A nanobody against an acyl-CoA thioesterase, round by round

The starting design is a nanobody of 119 residues with no reliably modelled position on its target, an acyl-CoA thioesterase from Eubacteriales. All structures and changes in binding here come from computation, and none from measurement.

Target sequence: MLFETKIKVRYQETDQMGIAHHSVYPIWYEEARTNFIKFCLNISYSEIEKIGILFPLSKLNCKYIKPALYEDILTIHTFLKNISPVKLEFEYKIYKNNELINTGYTEHPFVNKDFKLINLKKQNLELYNIINSAYKN

Starting nanobody: QVKLQESGGGLVQPGESLTLSCAVSVRDFSRYIMGWYRQAPGKQREMVASIADNGATMYLDSVKGRFTVSRDNTKNTVKLQMNSLKPEDTAIYYCNADIRRNLKKIDYWGQGTQVTVSS

Modelled complex:
């Protein structure tokens, strides 16, 4: 299955030349990732946090292939690259007019509210199985 | 209590278009992930398209670029625009409403509408 999120490049995201700042791409990844997780789990980040589980960003890679301009409509393809009992890994591909302009990767360890690493499979097997099932589909 | 009613199916020629519609009777409609599934004779039911409350979508690879799912949260409706139909798209199409509460999945299904693309 192909998961897509669409965004429109906003004025405040661009420099004086109308080119999107390199720093906005992780924000776009976050929007796409949030939508992916809501879709896969059918619950919000806030509902996950109420059960005591967080998955903060620990690693980010971003490759800039072509610029994005003010008012461009971008399509972000989001992939759950991997799940283990201790982390999630995501990949992102950003397209403008079916042309690849950016790729990204994020890594997210599972932690409790004290930011201590947890094994999700041990801490909440039901949630782990939900995510793992969405990964294999 | 929760009712899903599909409409818009029919017999069409290859290359033609159809629009499926699903009317959903439920309070908090915007909290459901809505989907279209299909089942051809002798095959398992498969997801064709899904749409979340904020408009994020997912598509089966074989329908990408030909099918478009949309929803209207004010009218409690979901639509599937099917363009460039092929004989392999022949199936019963089901509307699905999916929500998860306390990590438990709750699904509601329509009765289905037949789409037949002649060969």
């Amino acid at each position: 299955m192909l998961f897509e999120t669409k965004i429109k490049v906003r004025y405040q995201e661009t420099d004086q030349m109308g080119i999107a700042h390199h720093s906005v791409y992780p924000i776009w990844y976050e929007e796409a990732r949030t939508n992916f997780i809501k879709f896969c789990l059918n619950i919000s980040y806030s509902e996950i946090e109420k059960i005591g589980i967080l998955f903060p960003l620990s690693k980010l890679n971003c490759k800039y292939i072509k610029p994005a301009l003010y008012e461009d409509i971008l399509t972000i393809h989001t992939f759950l690259k991997n799940i283990s009992p201790v982390k999630l890994e995501f990949e992102y591909k950003i397209y403008k007019n079916n042309e690849l302009i950016n790729t990204g990767y994020t890594e997210h360890p599972f932690v409790n509210k004290d930011f201590k690493l947890i094994n999700l499979k041990k801490q909440n097997l039901e949630l782990y199985n939900i995510i793992n099932s969405a990964y294999k589909n | 209590q929760v009712k899903l009613q599909e409409s818009g199916g029919g017999l069409v020629q290859p290359g033609e278009s159809l629009t499926l519609s699903c009317a959903v009777s439920v309070r908090d409609f915007s909290r459901y992930i809505m989907g279209w599934y299909r089942q051809a004779p002798g095959k398992q039911r498969e997801m064709v398209a899904s749409i979340a409350d904020n408009g994020a979508t997912m598509y089966l690879d074989s329908v990408k670029g030909r099918f478009t799912v949309s929803r209207d949260n004010t009218k409690n409706t979901v639509k599937l625009q099917m363009n460039s139909l092929k004989p392999e798209d022949t199936a019963i199409y089901y509307c699905n409403a999916d929500i998860r509460r306390n990590l438990k999945k709750i699904d509601y299904w329509g009765q289905g509408t037949q789409v037949t693309v002649s060969s």

Residues are numbered sequentially along each chain, without an antibody numbering scheme. Each round mutates the best design so far, called the template, and is compared with it.

Consider R100S in CDR3 together with M58L in CDR2. Do they raise, lower, or preserve predicted binding? They lower it. The binder loses a long, charged side chain and swaps a flexible hydrophobic one for a branched one. Neither version docks convincingly, so the comparison is uncertain and contacts cannot explain it. The template stays.

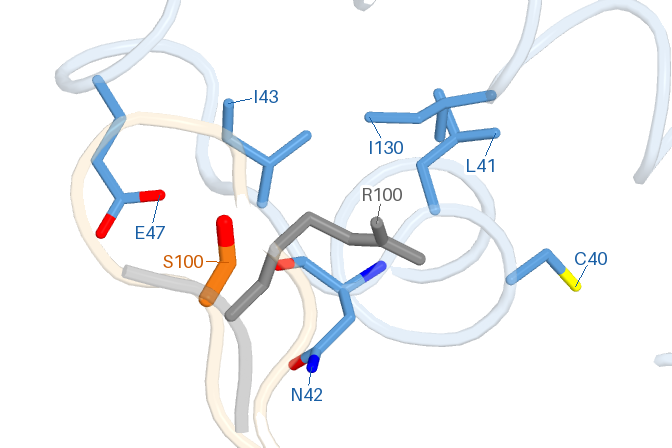
R100S near target Leu41, Asn42 and Ile43, with the old side chain gray, the new one orange and the target's residues blue. Each close-up shows one of several predicted models, with close polar atoms joined by dashes; some don't hold up in repeat predictions, and the text doesn't count them.

If we make I33G in CDR1 and I99V in CDR3, do we lose predicted affinity? Yes, it falls. Both mutations remove hydrophobic bulk, but the placement is still too uncertain to say which matters. Neither is kept.

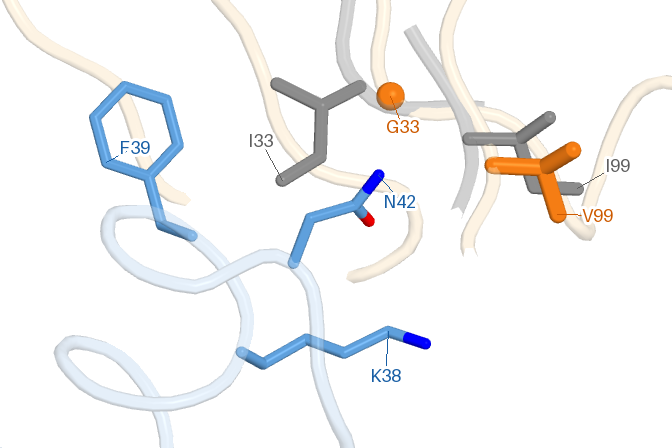
I33G and I99V, with target Lys38, Phe39 and Asn42.

Does L103I, in CDR3, sacrifice binding strength? Yes, the prediction is weaker. Isoleucine is the same size as leucine but branches closer to the backbone. With no trustworthy pose for either, the reason is unknown, and Leu103 stays.

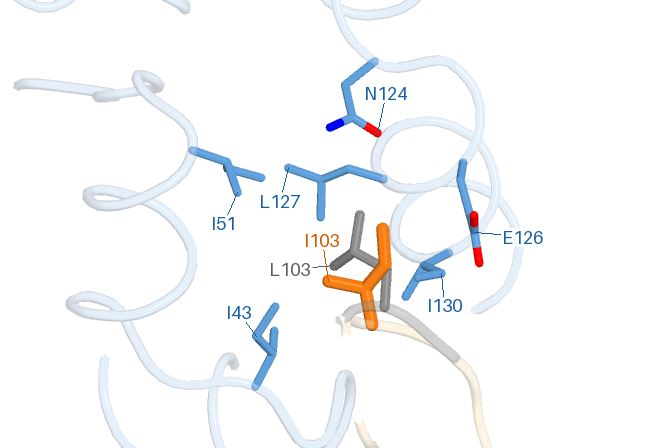
L103I, with target Ile43, Ile51, Glu126 and Ile130.

Consider A52W in CDR2 with R100M. What happens to predicted binding? It drops. The pair adds a large ring and removes a positive charge, but the binder again has no dependable placement from which to read a cause. The template is unchanged.

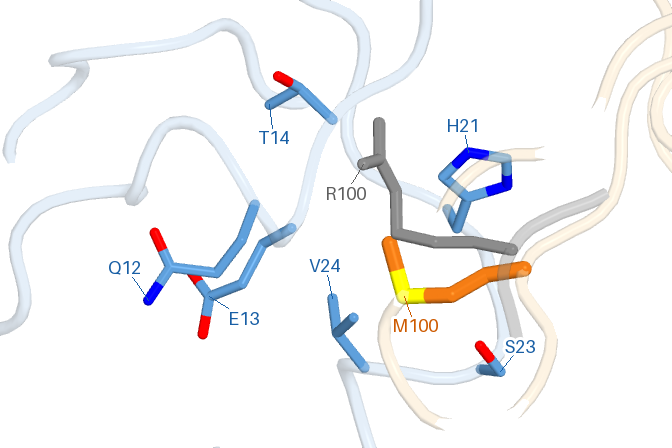
R100M, with the old binder laid onto the new pose near target Gln12, Glu13 and His21.

If we make T57M in CDR2 and D98W in CDR3, do we lose predicted affinity? No, we gain a great deal, and a credible pose appears. Trp98 rests against target Asn42, while Met57 only grazes target Glu4 and Phe39. Trading a small acid for a broad aromatic ring plausibly gives CDR3 a surface to dock with, though neither mutation is tested alone. This becomes the template.

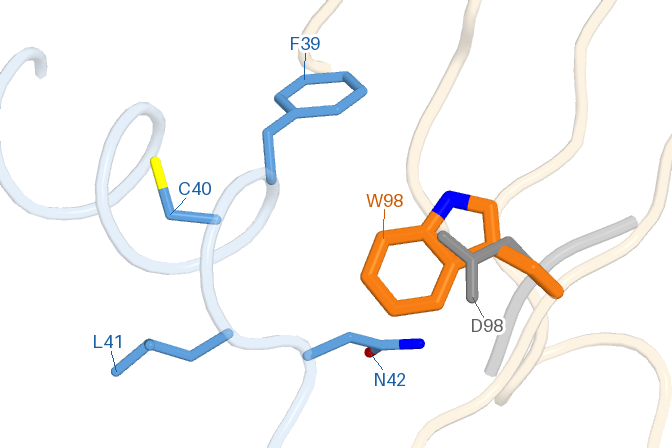
D98W, with target Phe39, Cys40, Leu41 and Asn42.

Do I33N and Y59E, the latter in CDR2, sacrifice binding strength? Yes, the predicted loss is large. In the template, Ile33 lies against target Phe39 and Asn42, and Tyr59 brushes target Leu2. After mutation the pose is no longer reliable. A polar amide probably makes a poor partner for the phenylalanine ring, but the new charge at 59 may contribute. Both are discarded.

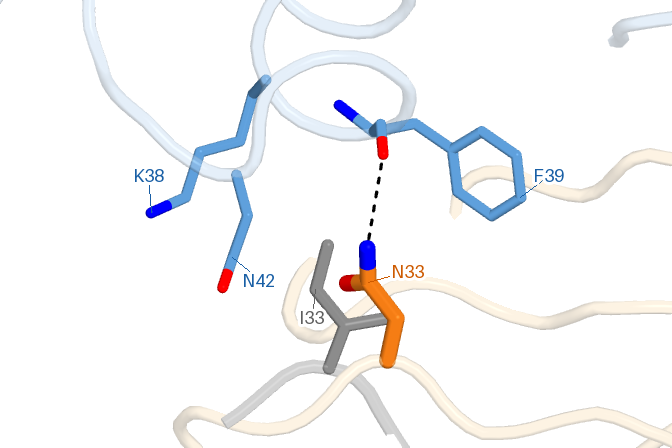
I33N, with target Lys38, Phe39 and Asn42.

Consider S50D in CDR2 with R100Q. Is predicted binding raised, lowered, or preserved? It is lowered sharply. Arg100 donates hydrogen bonds to the backbone of target Cys40 and Leu41 and lies along Ile43 and Ile130. The shorter Gln100 touches Asn42 and Ile43 but loses those bonds and Ile130, while binder Leu103 shifts from target Ile43 to Leu127. Asp50 also presses a negative charge against target Phe39, which Ser50 only skims. Either mutation could be costly, and the template stays.

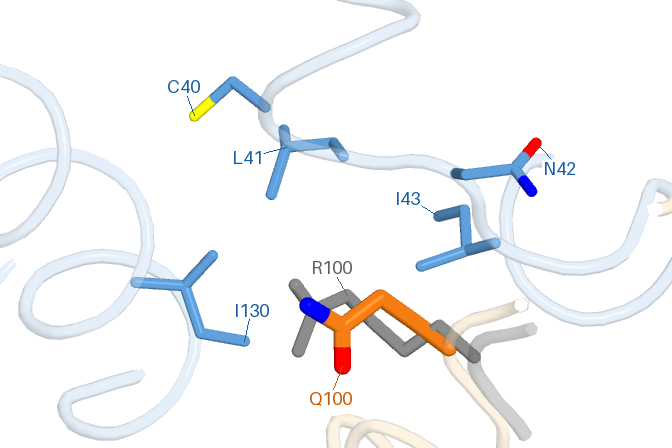
R100Q, with target Cys40, Leu41, Asn42, Ile43 and Ile130.

If we make I33D and, in CDR2, D53Y, do we lose predicted affinity? Yes, it falls steeply, and the docking becomes uncertain. Tyrosine cannot replace the salt bridge from Asp53 to target Lys38, and aspartate brings a charge to where Ile33 covers target Phe39. Both are plausible causes, and neither mutation is retained.

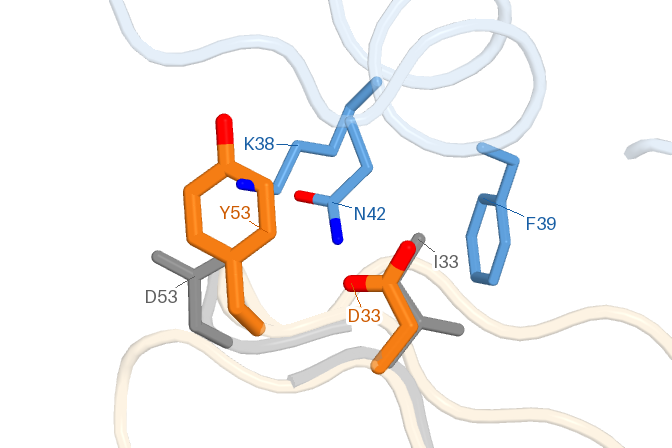
D53Y and I33D, with the variant laid onto the earlier design's pose beside target Lys38, Phe39 and Asn42.

Does I33V alone sacrifice binding strength? Yes, predicted strength declines. Valine still meets target Phe39 and Asn42, so the contact partners do not explain the result. With one carbon fewer, it may fill the space less snugly. Ile33 stays.

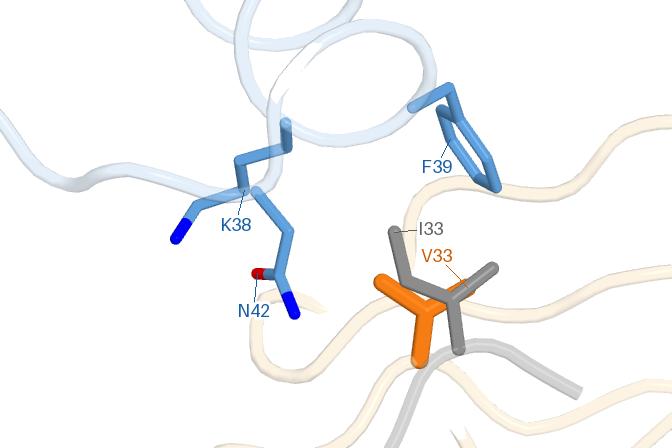
I33V, with target Lys38, Phe39 and Asn42.

Consider M58A. Does it raise, lower, or preserve predicted binding? It raises it. Met58 touches target Met1, Phe3 and Phe39, whereas Ala58 keeps only Phe3, but its neighbors gain. Binder Tyr59 forms a backbone-to-backbone hydrogen bond with target Leu2, Leu60 meets target Met1, and Asp61 meets target Leu2. The methionine may have been holding the binder away from the target's first strand. This is the new template.

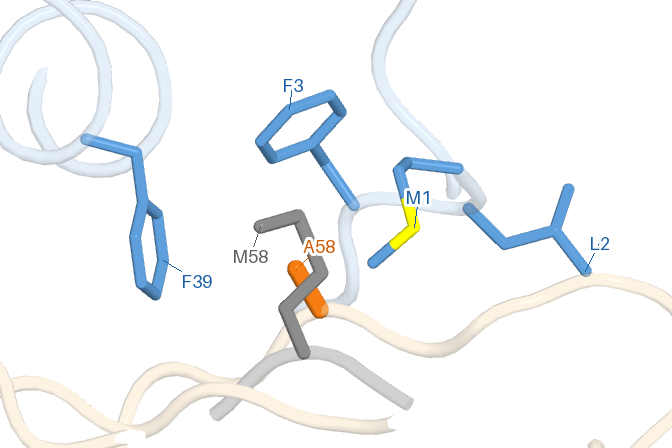
M58A, with target Met1, Leu2, Phe3 and Phe39.

If we make A52I and M57S, do we lose predicted affinity? No, we gain it. Ile52 keeps alanine's contacts with target Lys38 and Phe39 and extends along that helix to Asn35. Ser57 retains the backbone hydrogen bond that Met57 makes with target Glu4. Around them, binder Ser50 and Ala58 settle against Phe39, Trp98 leaves it, Ala56 moves from it to Phe3, and Lys64 loses some contact with Glu4. Fuller coverage of the helix is a likely benefit, but the mutations are not separated. Both enter the template.

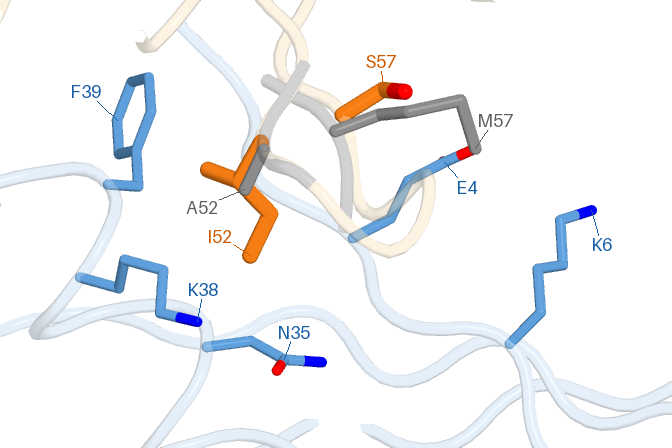
A52I and M57S, with target Glu4, Asn35, Lys38 and Phe39.

Does R100Y sacrifice binding strength? Yes, the model predicts a large loss. Tyr100 still touches target Ile43 and Ile130, and both it and Trp98 gain backbone hydrogen bonds with target Asn42. However, arginine's hydrogen bond to the backbone of target Leu41 disappears, as do Trp98's contact with Leu41 and binder Arg31's hydrogen bond to Asn42. This site at the end of a helix seems to suit a long, positively charged hydrogen-bond donor, which fits the earlier losses involving serine, methionine and glutamine. Arg100 stays.

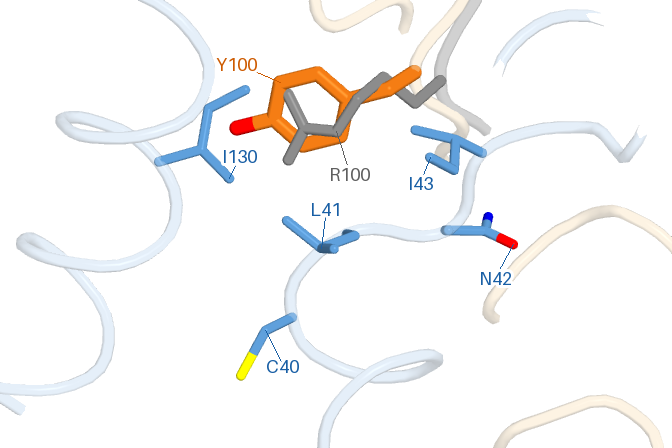
R100Y, with target Cys40, Leu41, Asn42, Ile43 and Ile130.

Consider Y59F with I99M. How does predicted binding respond? It is roughly preserved. Phe59 keeps the backbone bond to target Leu2 and adds contact with Glu4, while Met99, like Ile99, only grazes target Asn42. Binder Arg31 again loses its hydrogen bond to Asn42, suggesting that this bond is not decisive. The template is unchanged.

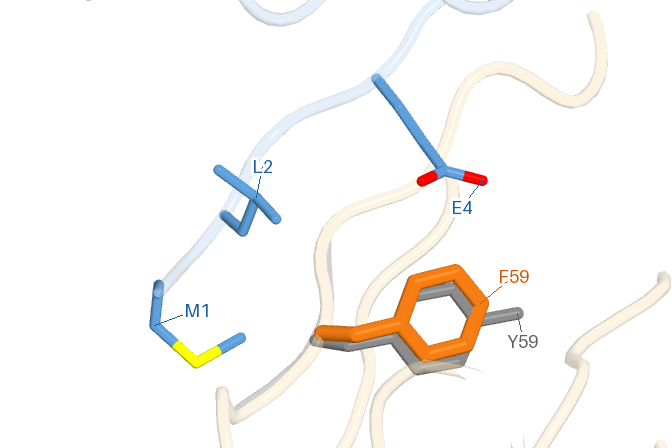
Y59F, with target Met1, Leu2 and Glu4.

If we make Y59G, do we lose predicted affinity? No, it is about the same. Even without a side chain, Gly59 keeps the backbone hydrogen bond to target Leu2, so the ring appears to contribute little. With no clear gain, Tyr59 stays.

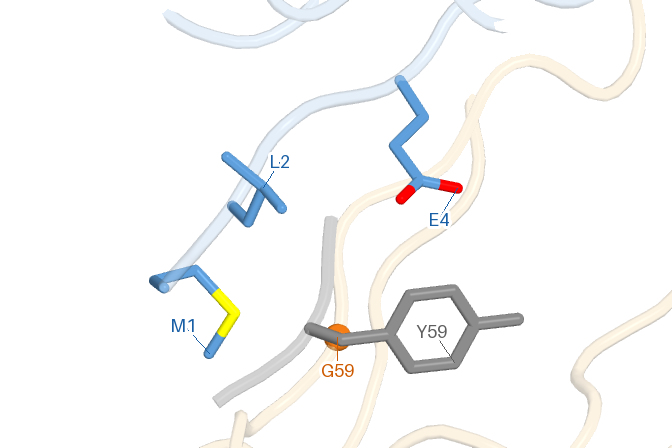
Y59G, with target Met1, Leu2 and Glu4.

Do S57G and, in CDR3, R101F sacrifice binding strength? No, predicted strength holds about level. Gly57 keeps the backbone bond to target Glu4, and residue 101 makes only glancing contact with target Glu47 either way. Binder Ala58 shifts from target Phe3 to Met1, and Tyr59 loses its bond to Leu2, hinting at some play along this strand. Neither mutation is adopted.

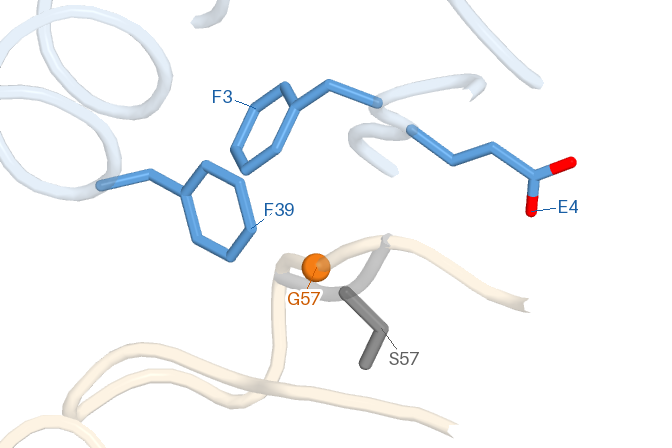
S57G, with target Phe3, Glu4 and Phe39.

The best design overall carries A52I, T57S (by way of methionine), M58A and D98W. It is predicted to bind far better than the start, with a confidently modelled interface.

Final nanobody: QVKLQESGGGLVQPGESLTLSCAVSVRDFSRYIMGWYRQAPGKQREMVASIIDNGASAYLDSVKGRFTVSRDNTKNTVKLQMNSLKPEDTAIYYCNAWIRRNLKKIDYWGQGTQVTVSS

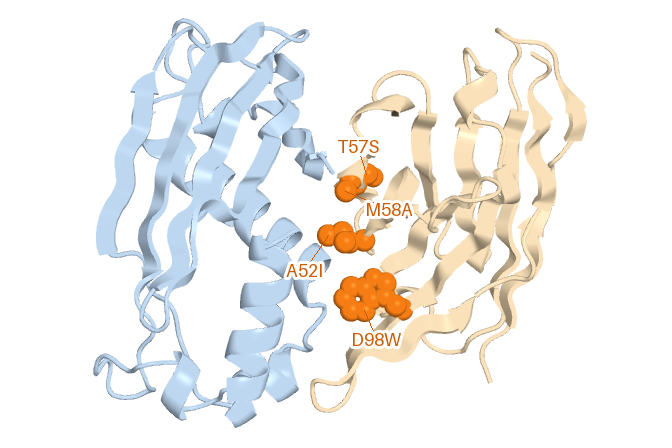
The final complex, with the target pale blue, the binder pale orange and the side chains that differ from the start as orange spheres.

The predictions favor hydrophobic cover over the target helix around Lys38 and Phe39, supplied by binder Ile33 and Ile52, with Asp53 pairing with Lys38. At the end of that helix they favor Trp98 against target Leu41 and Asn42, and Arg100 bonding to the Leu41 backbone. Binder Leu103 adjoins target Ile43, Ile51 and Ile130, and Lys104 pairs with target Glu126. Support for Ile52, Asp53 and Trp98 comes from paired mutations, and Lys104 is untested.

Along the target's first strand, the models favor a close backbone approach from binder residues 57 to 59, with a small side chain at 58. Positions 57 and 59 accept even glycine, and 99 and 101 tolerate the swaps tried. The predictions argue against shrinking Ile33 or replacing Arg100 and, less firmly, against a polar residue at 33 or an acidic one beside target Phe39.